A binder at this site had to displace water from a chemically mixed surface, where a strand carrying both nonpolar and charged side chains lay beside a short helix and several loops. The target was a molybdopterin-dependent oxidoreductase from Dyella, possibly just one domain of it, and the binder was an 80-residue miniprotein.

Target sequence: MSASMLADMPHVDVTAAAHDESPSTWRGVSLVDVLLRAGVALDKPLRGRDLALFVRVTASDRYQVVFALSDLDPTLGHSQVLLVDQRNGKPLDKDGPYRLLVPGDKRPARWVRNVAFIDVVDGAAPASP

Starting binder: QNVLKRIFAIGPNALFIVAYYDDDGRIKYKYWVLFNIDEDGDESFARKLDREEFYEFLEELKKDDKELYEFVLEEFEKLE

This is the structural model for those sequences.
């Protein structure tokens, strides 16, 4: 593996409370950056049929949440969504290895634990039967 | 399913990008990407794995977390 194929993802620390009343410091990467690395065209404003794409996050126990891709676009919804792997400087334990944080949400229902995979899905209606 | 891309979260220090599909609604795997999201204050990295390297990585996952391995393999093969 050559060094030229390596790229750093910025790590972000955020202080937020989960289901308890005490805030924790969480560390991870932005979901937008993960999607960019995967070749999703979030490096420019979404246009046309890309506005019908959505992101589905699936936990290992099959719990699922979705985000419209446009909710993540910095020129549209600009929602902050993080994929974190540390809490208070330590790797996630029971909730890990990765968890989703959505600090702007009023409730942590979309803070998916035990993230297994993330899909980019075409939300456009299929061709007529 | 209309899944265009799938990114698997594997192990405490590894996340990889597996999938891509074309406009015909069929999944085509053109690149595999492995990157480390959290390493000892150091950088994350990404690299493309070929198909053989990806399956070798899955065999290592099987040793570390058989349940997650089976889940990932099942979901990956649905895309094929």
């Amino acid at each position: 593996m050559s060094a030229s194929m390596l790229a750093d993802m910025p790590h972000v620390d955020v202080t937020a409370a989960a289901h308890d009343e005490s805030p924790s410091t969480w560390r991870g990467v932005s979901l937008v950056d993960v999607l960019l690395r995967a070749g999703v065209a979030l490096d420019k404003p979404l246009r046309g049929r890309d506005l019908a794409l959505f992101v589905r996050v699936t936990a290992s126990d099959r719990y699922q949440v979705v985000f419209a891709l446009s909710d993540l676009d910095p020129t549209l919804g600009h929602s902050q969504v993080l994929l974190v792997d540390q809490r208070n400087g330590k790797p996630l334990d029971k909730d890990g290895p990765y968890r989703l944080l959505v600090p702007g949400d009023k409730r942590p229902a979309r803070w998916v634990r035990n993230v297994a995979f993330i899909d980019v899905v075409d939300g456009a209606a299929p061709a007529s039967p | 399913q209309n899944v265009l891309k799938r990114i698997f979260a594997i192990g405490p220090n590894a996340l990889f990008i597996v999938a891509y599909y074309d406009d015909d609604g069929r999944i085509k795997y053109k690149y595999w990407v492995l990157f480390n999201i959290d390493e000892d204050g150091d950088e994350s990295f990404a690299r493309k794995l070929d198909r053989e390297e990806f399956y070798e990585f899955l065999e290592e996952l099987k040793k570390d977390d058989k349940e997650l391995y089976e889940f990932v393999l099942e979901e990956f093969e649905k895309l094929e």

All structures and outcomes here were computed from models of the interface, and none was measured. In the starting model, the binder's first strand paired with the target strand running from Ala116 to Asp122, while its second helix lay against target Phe117 and Arg62. Each variant made one replacement in the current lead, initially the starting binder.

## Variant 1: D42K

D42K reversed the charge of binder Asp42, a loop residue with no lasting target contact. It was predicted to leave the stability of the complex essentially unchanged, and was not kept. Lys42 found no partner either, probably lying too far from the target for its charge to matter.

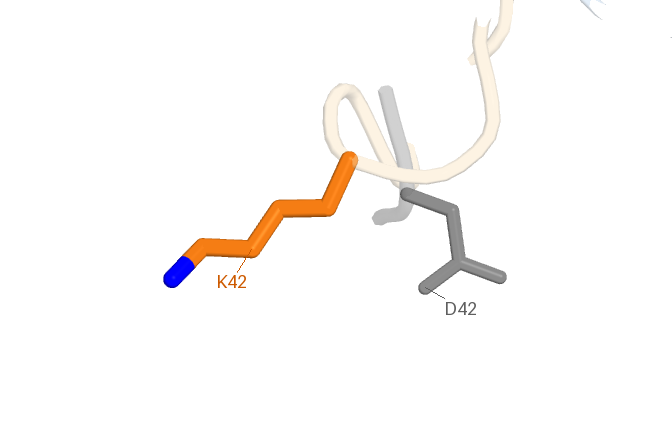
D42K, with the old side chain in gray and the new in orange; target residues, blue in these close-ups, were too distant to draw. The close-ups each come from a single predicted structure, whose polar contacts are dashed; only those that persist from model to model count as bonds in the text.

## Variant 2: V3I

V3I enlarged binder Val3, which rested against target Asp119 just ahead of the first strand. Predicted binding was judged equivalent to the current lead's, so valine stayed. Ile3 touched the same aspartate, although the binder shifted. An extra methyl group presumably had little to gain beside a charged residue.

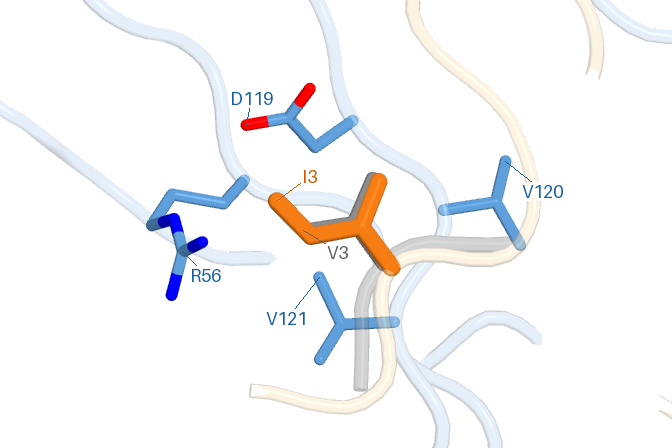
V3I with target Arg56, Asp119, Val120 and Val121.

## Variant 3: N2L

N2L put a nonpolar side chain in place of binder Asn2, a loop residue that lay against target Asp122 and shared a backbone hydrogen bond with it. Modelled binding strength seemed lower than for the current lead, and the replacement was dropped. The model could not place this variant reliably, so its contacts were unknown. Leucine may have been an awkward fit at this polar end of the strand pairing.

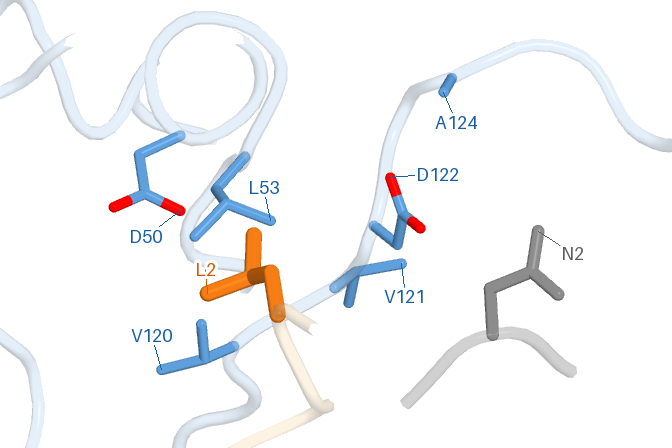
N2L laid onto the earlier design's pose, with target Leu53, Val120, Val121 and Asp122.

## Variant 4: I7E

I7E introduced a charge at binder Ile7, a first-strand residue that touched target Ala38 and made a backbone hydrogen bond with Ile118. Predicted binding went down, and isoleucine was retained. No dependable pose emerged. The position faced a nonpolar part of the target helix, where burying a carboxylate would probably be costly.

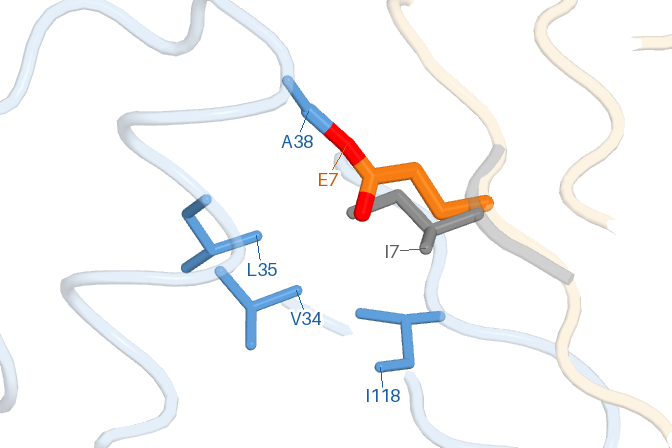
I7E with target Val34, Leu35, Ala38 and Ile118.

## Variant 5: S44Y

S44Y placed an aromatic ring on the binder's fourth strand, where Ser44 only grazed target Asp8. The modelled complex was about as stable as before, and the current lead stood. Tyr44 reached target Met9 and His11, but these peripheral contacts apparently added little.

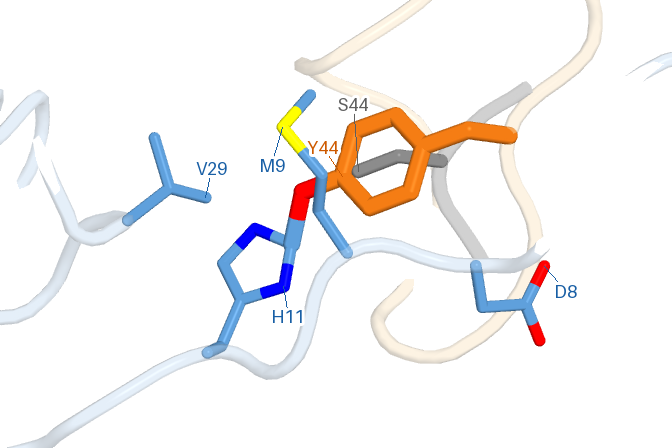
S44Y with target Asp8, Met9, His11 and Val29.

## Variant 6: L4S

L4S shrank binder Leu4, which lay against target Leu53 and Asp122 and formed a backbone hydrogen bond with Val120. Compared with the current lead, its predicted binding was worse, so leucine remained. The variant's position on the target was uncertain. Serine could offer the same backbone bond, which suggested that the nonpolar side chain mattered, perhaps by shielding the paired strands from water.

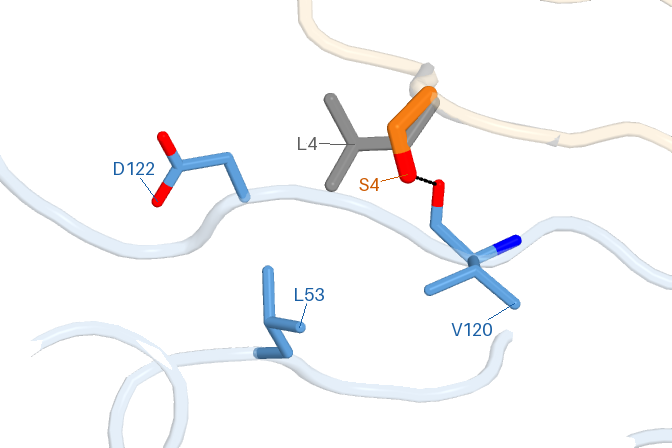
L4S with target Leu53, Val120 and Asp122.

## Variant 7: Q1S

Q1S shortened the binder's first residue, Gln1, which just brushed target Arg56. Computed binding strength appeared higher, and this variant became the current lead. Ser1 had no persistent target contact. The binder shifted, moving the packing of its Asn2 from target Asp122 to Val121 and losing the salt bridge from its Glu74 to target Arg62. A smaller terminus may have let the strand settle differently, but the contacts did not clearly explain the gain.

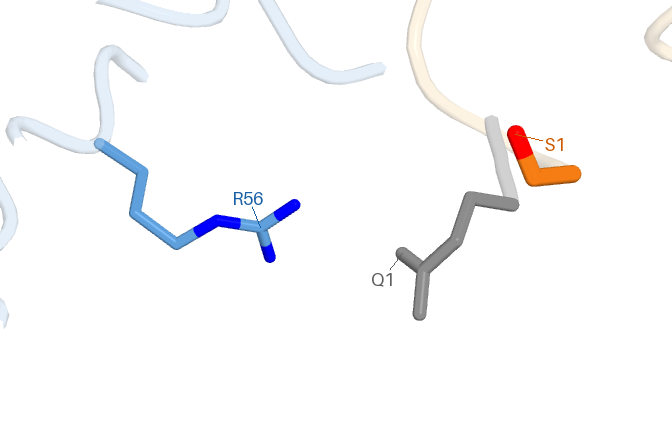
Q1S with target Arg56.

## Variant 8: N2A

N2A trimmed binder Asn2, which now touched target Val121 and hydrogen-bonded to the Asp122 backbone through both its own backbone and its side chain. Predicted binding stayed put, and asparagine was kept. Ala2 preserved only the bond between backbones. The amide therefore seemed dispensable, and the earlier result with leucine may have reflected its bulky, branched shape more than the loss of polarity.

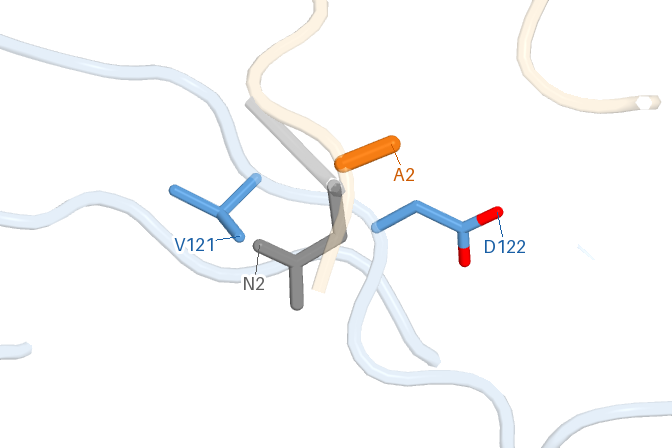
N2A with target Val121 and Asp122.

## Variant 9: Y20L

Y20L removed the ring of binder Tyr20, a second-strand residue without a regular target partner. The replacement left predicted stability about the same and was not adopted. Leu20 also stayed clear of the target. The binder shifted, bringing its Leu15, Ile17 and Phe35 against the target helix, with no evident net benefit.

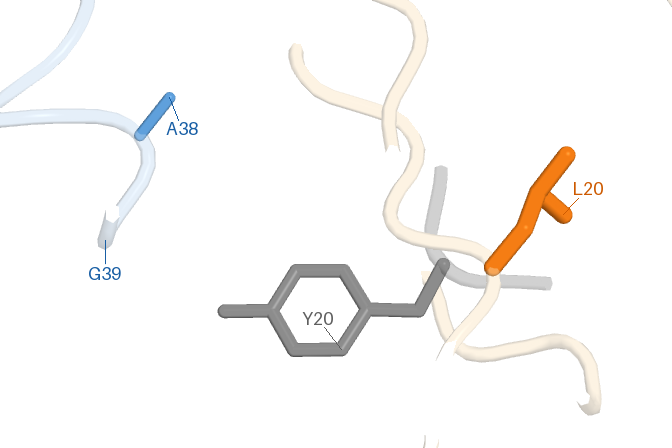
Y20L with target Ala38 and Gly39.

## Variant 10: A9L

A9L enlarged binder Ala9, which sat at the end of the first strand against target Tyr98 and Val115, its backbone bonded to Ala116. Predicted binding was judged far better than the current lead's, and the replacement was carried forward with Q1S. Leu9 kept those contacts and also reached target Met5 and Leu83. As the binder shifted, its Ala14 met target Met5 and its Phe16 met Arg37. Leucine most likely filled a hydrophobic pocket that alanine had left partly empty.

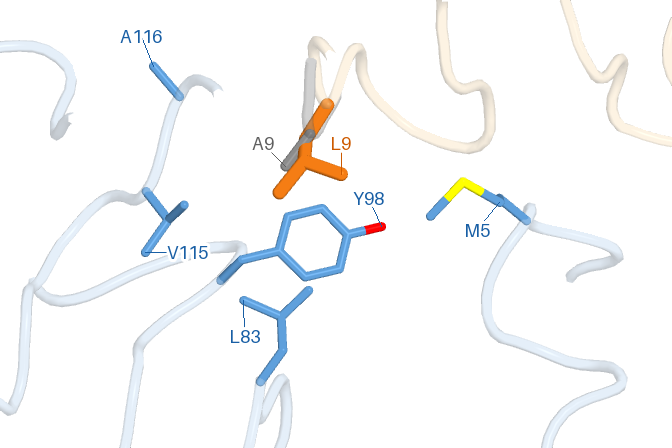
A9L with target Met5, Leu83, Tyr98, Val115 and Ala116.

## Variant 11: K5Y

K5Y replaced binder Lys5, a first-strand residue that touched target Val40 and Val120 and hydrogen-bonded to the backbones of Ala38 and Val120. Expected binding strength was higher than for the current lead, so K5Y joined the replacements already kept. Tyr5 gave up the bond to Ala38, kept the other contacts, and lay across Ala38 and Gly39. A broad ring probably covered this nonpolar patch at the helix end better than a flexible, charged chain.

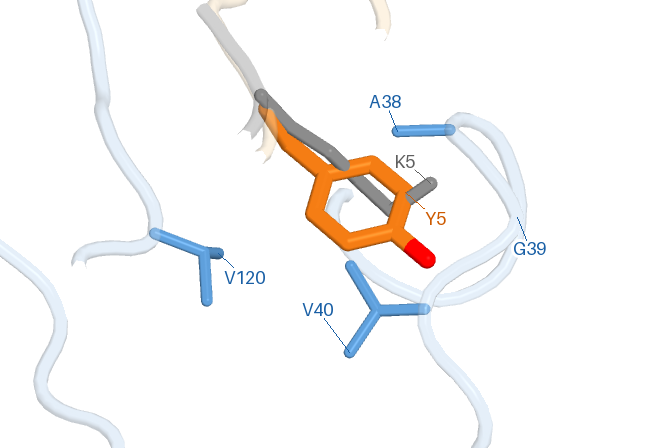
K5Y with target Ala38, Gly39, Val40 and Val120.

## Variant 12: R6K

R6K swapped one positive residue for another in the first strand. Binder Arg6 lay on target Phe117 and formed a salt bridge with Asp119, close to the like-charged Arg56. Predicted binding fell sharply, and arginine stayed. Lys6 kept the salt bridge but lost Phe117, and binder Leu9 parted from target Met5. Charge alone seemed insufficient, perhaps because arginine's flat guanidinium group can lie against an aromatic ring while also engaging a carboxylate.

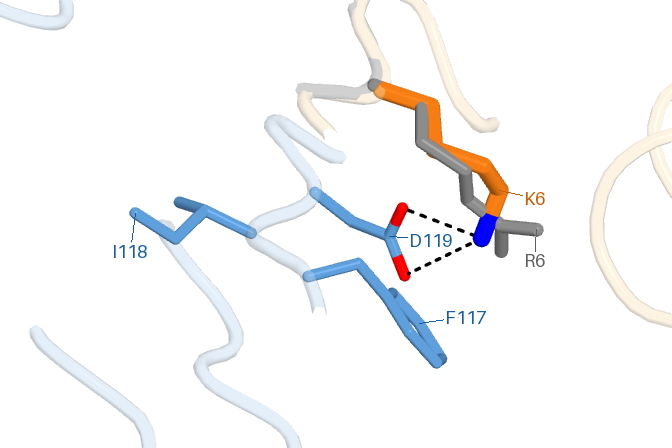
R6K with target Phe117, Ile118 and Asp119.

## Variant 13: E39K

E39K reversed the charge of binder Glu39, a loop residue with no consistent target contact. It was predicted to destabilize the complex and was set aside. Lys39 had no partner either, yet binder Leu9, Asn36 and Phe71 lost contact with target Met5, Ser4 and Ser60, respectively. Nothing at the replaced position accounted for this.

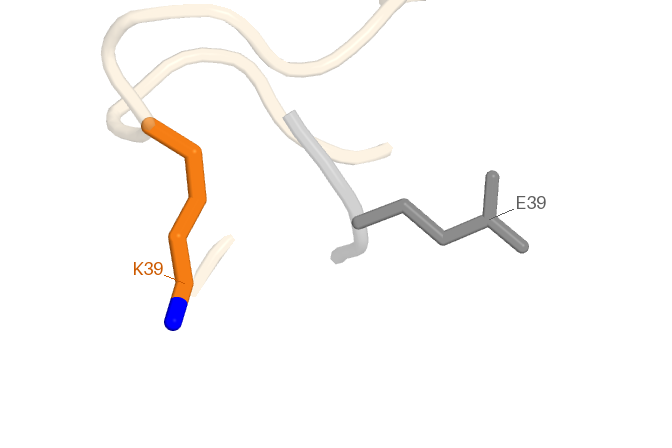
E39K, with the old binder laid onto the new pose and no target residue near enough to draw.

## Variant 14: G11A

G11A added a methyl group to binder Gly11, in the loop after the first strand, whose backbone hydrogen-bonded to target Tyr98. Modelled binding was rated far worse than the current lead's, and glycine was retained. Ala11 touched target Pro97, but the hydrogen bond disappeared, the binder moved, and its Leu9 and Ala14 left target Met5. The turn may have needed glycine's small size or its unusual backbone angles.

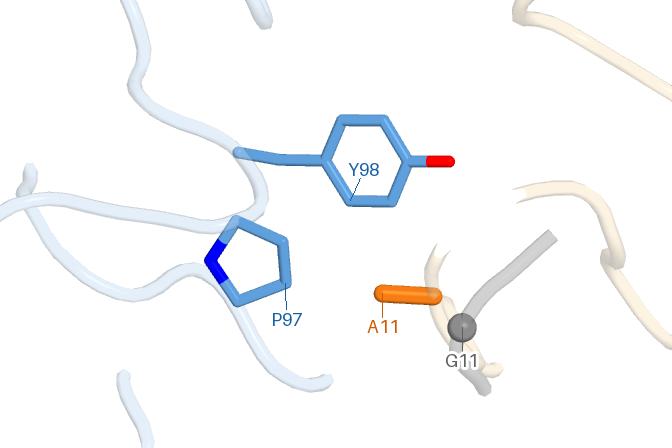
G11A with target Pro97 and Tyr98.

## Variant 15: N2E

N2E put an acid at binder Asn2, which still touched target Val121 and bonded to the Asp122 backbone. Predicted binding strength was much lower than for the current lead, and the variant was discarded. Glu2 kept only the bond between backbones, while binder Leu9 and Ala14 lost target Met5. Alanine had given up the same local contacts without penalty, so the likelier causes were glutamate's length and its charge near Asp122.

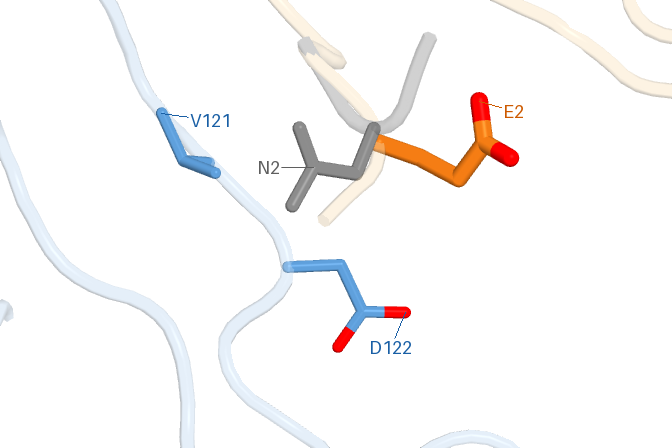
N2E with target Val121 and Asp122.

## Variant 16: E75T

E75T shortened and neutralized binder Glu75, a second-helix residue that formed a salt bridge with target Arg62 and touched Phe117. Computed binding dropped steeply, so glutamate remained. Thr75 reached neither partner, and nearby binder Phe71 lost target Ser60. Both length and charge were probably needed here, and threonine also tends to suit helices less well.

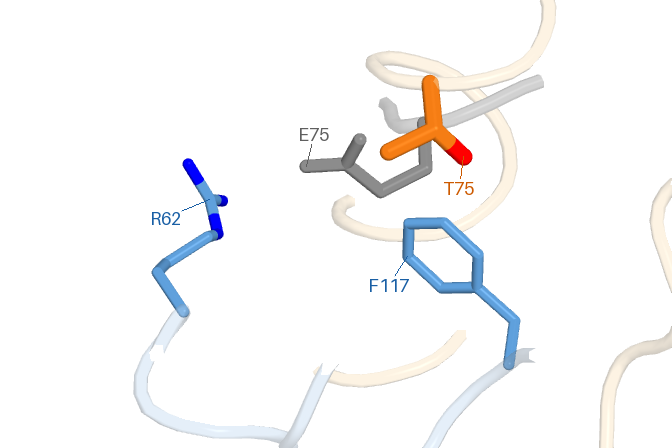
E75T with target Arg62 and Phe117.

## The final design and what the target favored

The best design combined Q1S, K5Y and A9L. It was predicted to bind far better than the starting binder, with a confidently modelled interface.

Final binder: SNVLYRIFLIGPNALFIVAYYDDDGRIKYKYWVLFNIDEDGDESFARKLDREEFYEFLEELKKDDKELYEFVLEEFEKLE

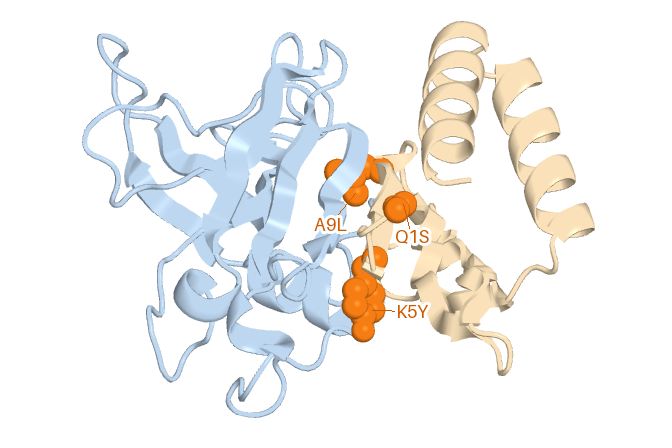
The final complex, with the target in pale blue, the binder in pale orange and the side chains that differ from the start as orange spheres.

The predictions favored a binder strand paired with target Ala116 through Asp122, with side chains matched to the surface on either side. On the nonpolar side, this meant leucine at binder position 9 for the pocket of target Met5, Leu83, Tyr98 and Val115, isoleucine at 7 against Ala38, and tyrosine at 5 over the helix end. Around target Phe117, the models favored binder Arg6 bridging to Asp119 and Glu75 bridging to Arg62, with binder Phe8 and Phe71, both untested, also contacting the ring. At the ends of the strand, they favored serine at binder position 1, asparagine or alanine at 2, leucine at 4 and glycine at 11.

The predictions argued against leucine or glutamate at binder position 2, serine at 4, lysine at 6, an acid at 7, even a methyl group at 11, and threonine at 75. Peripheral replacements mostly made little predicted difference, although E39K showed that a position out of contact was not always free to change.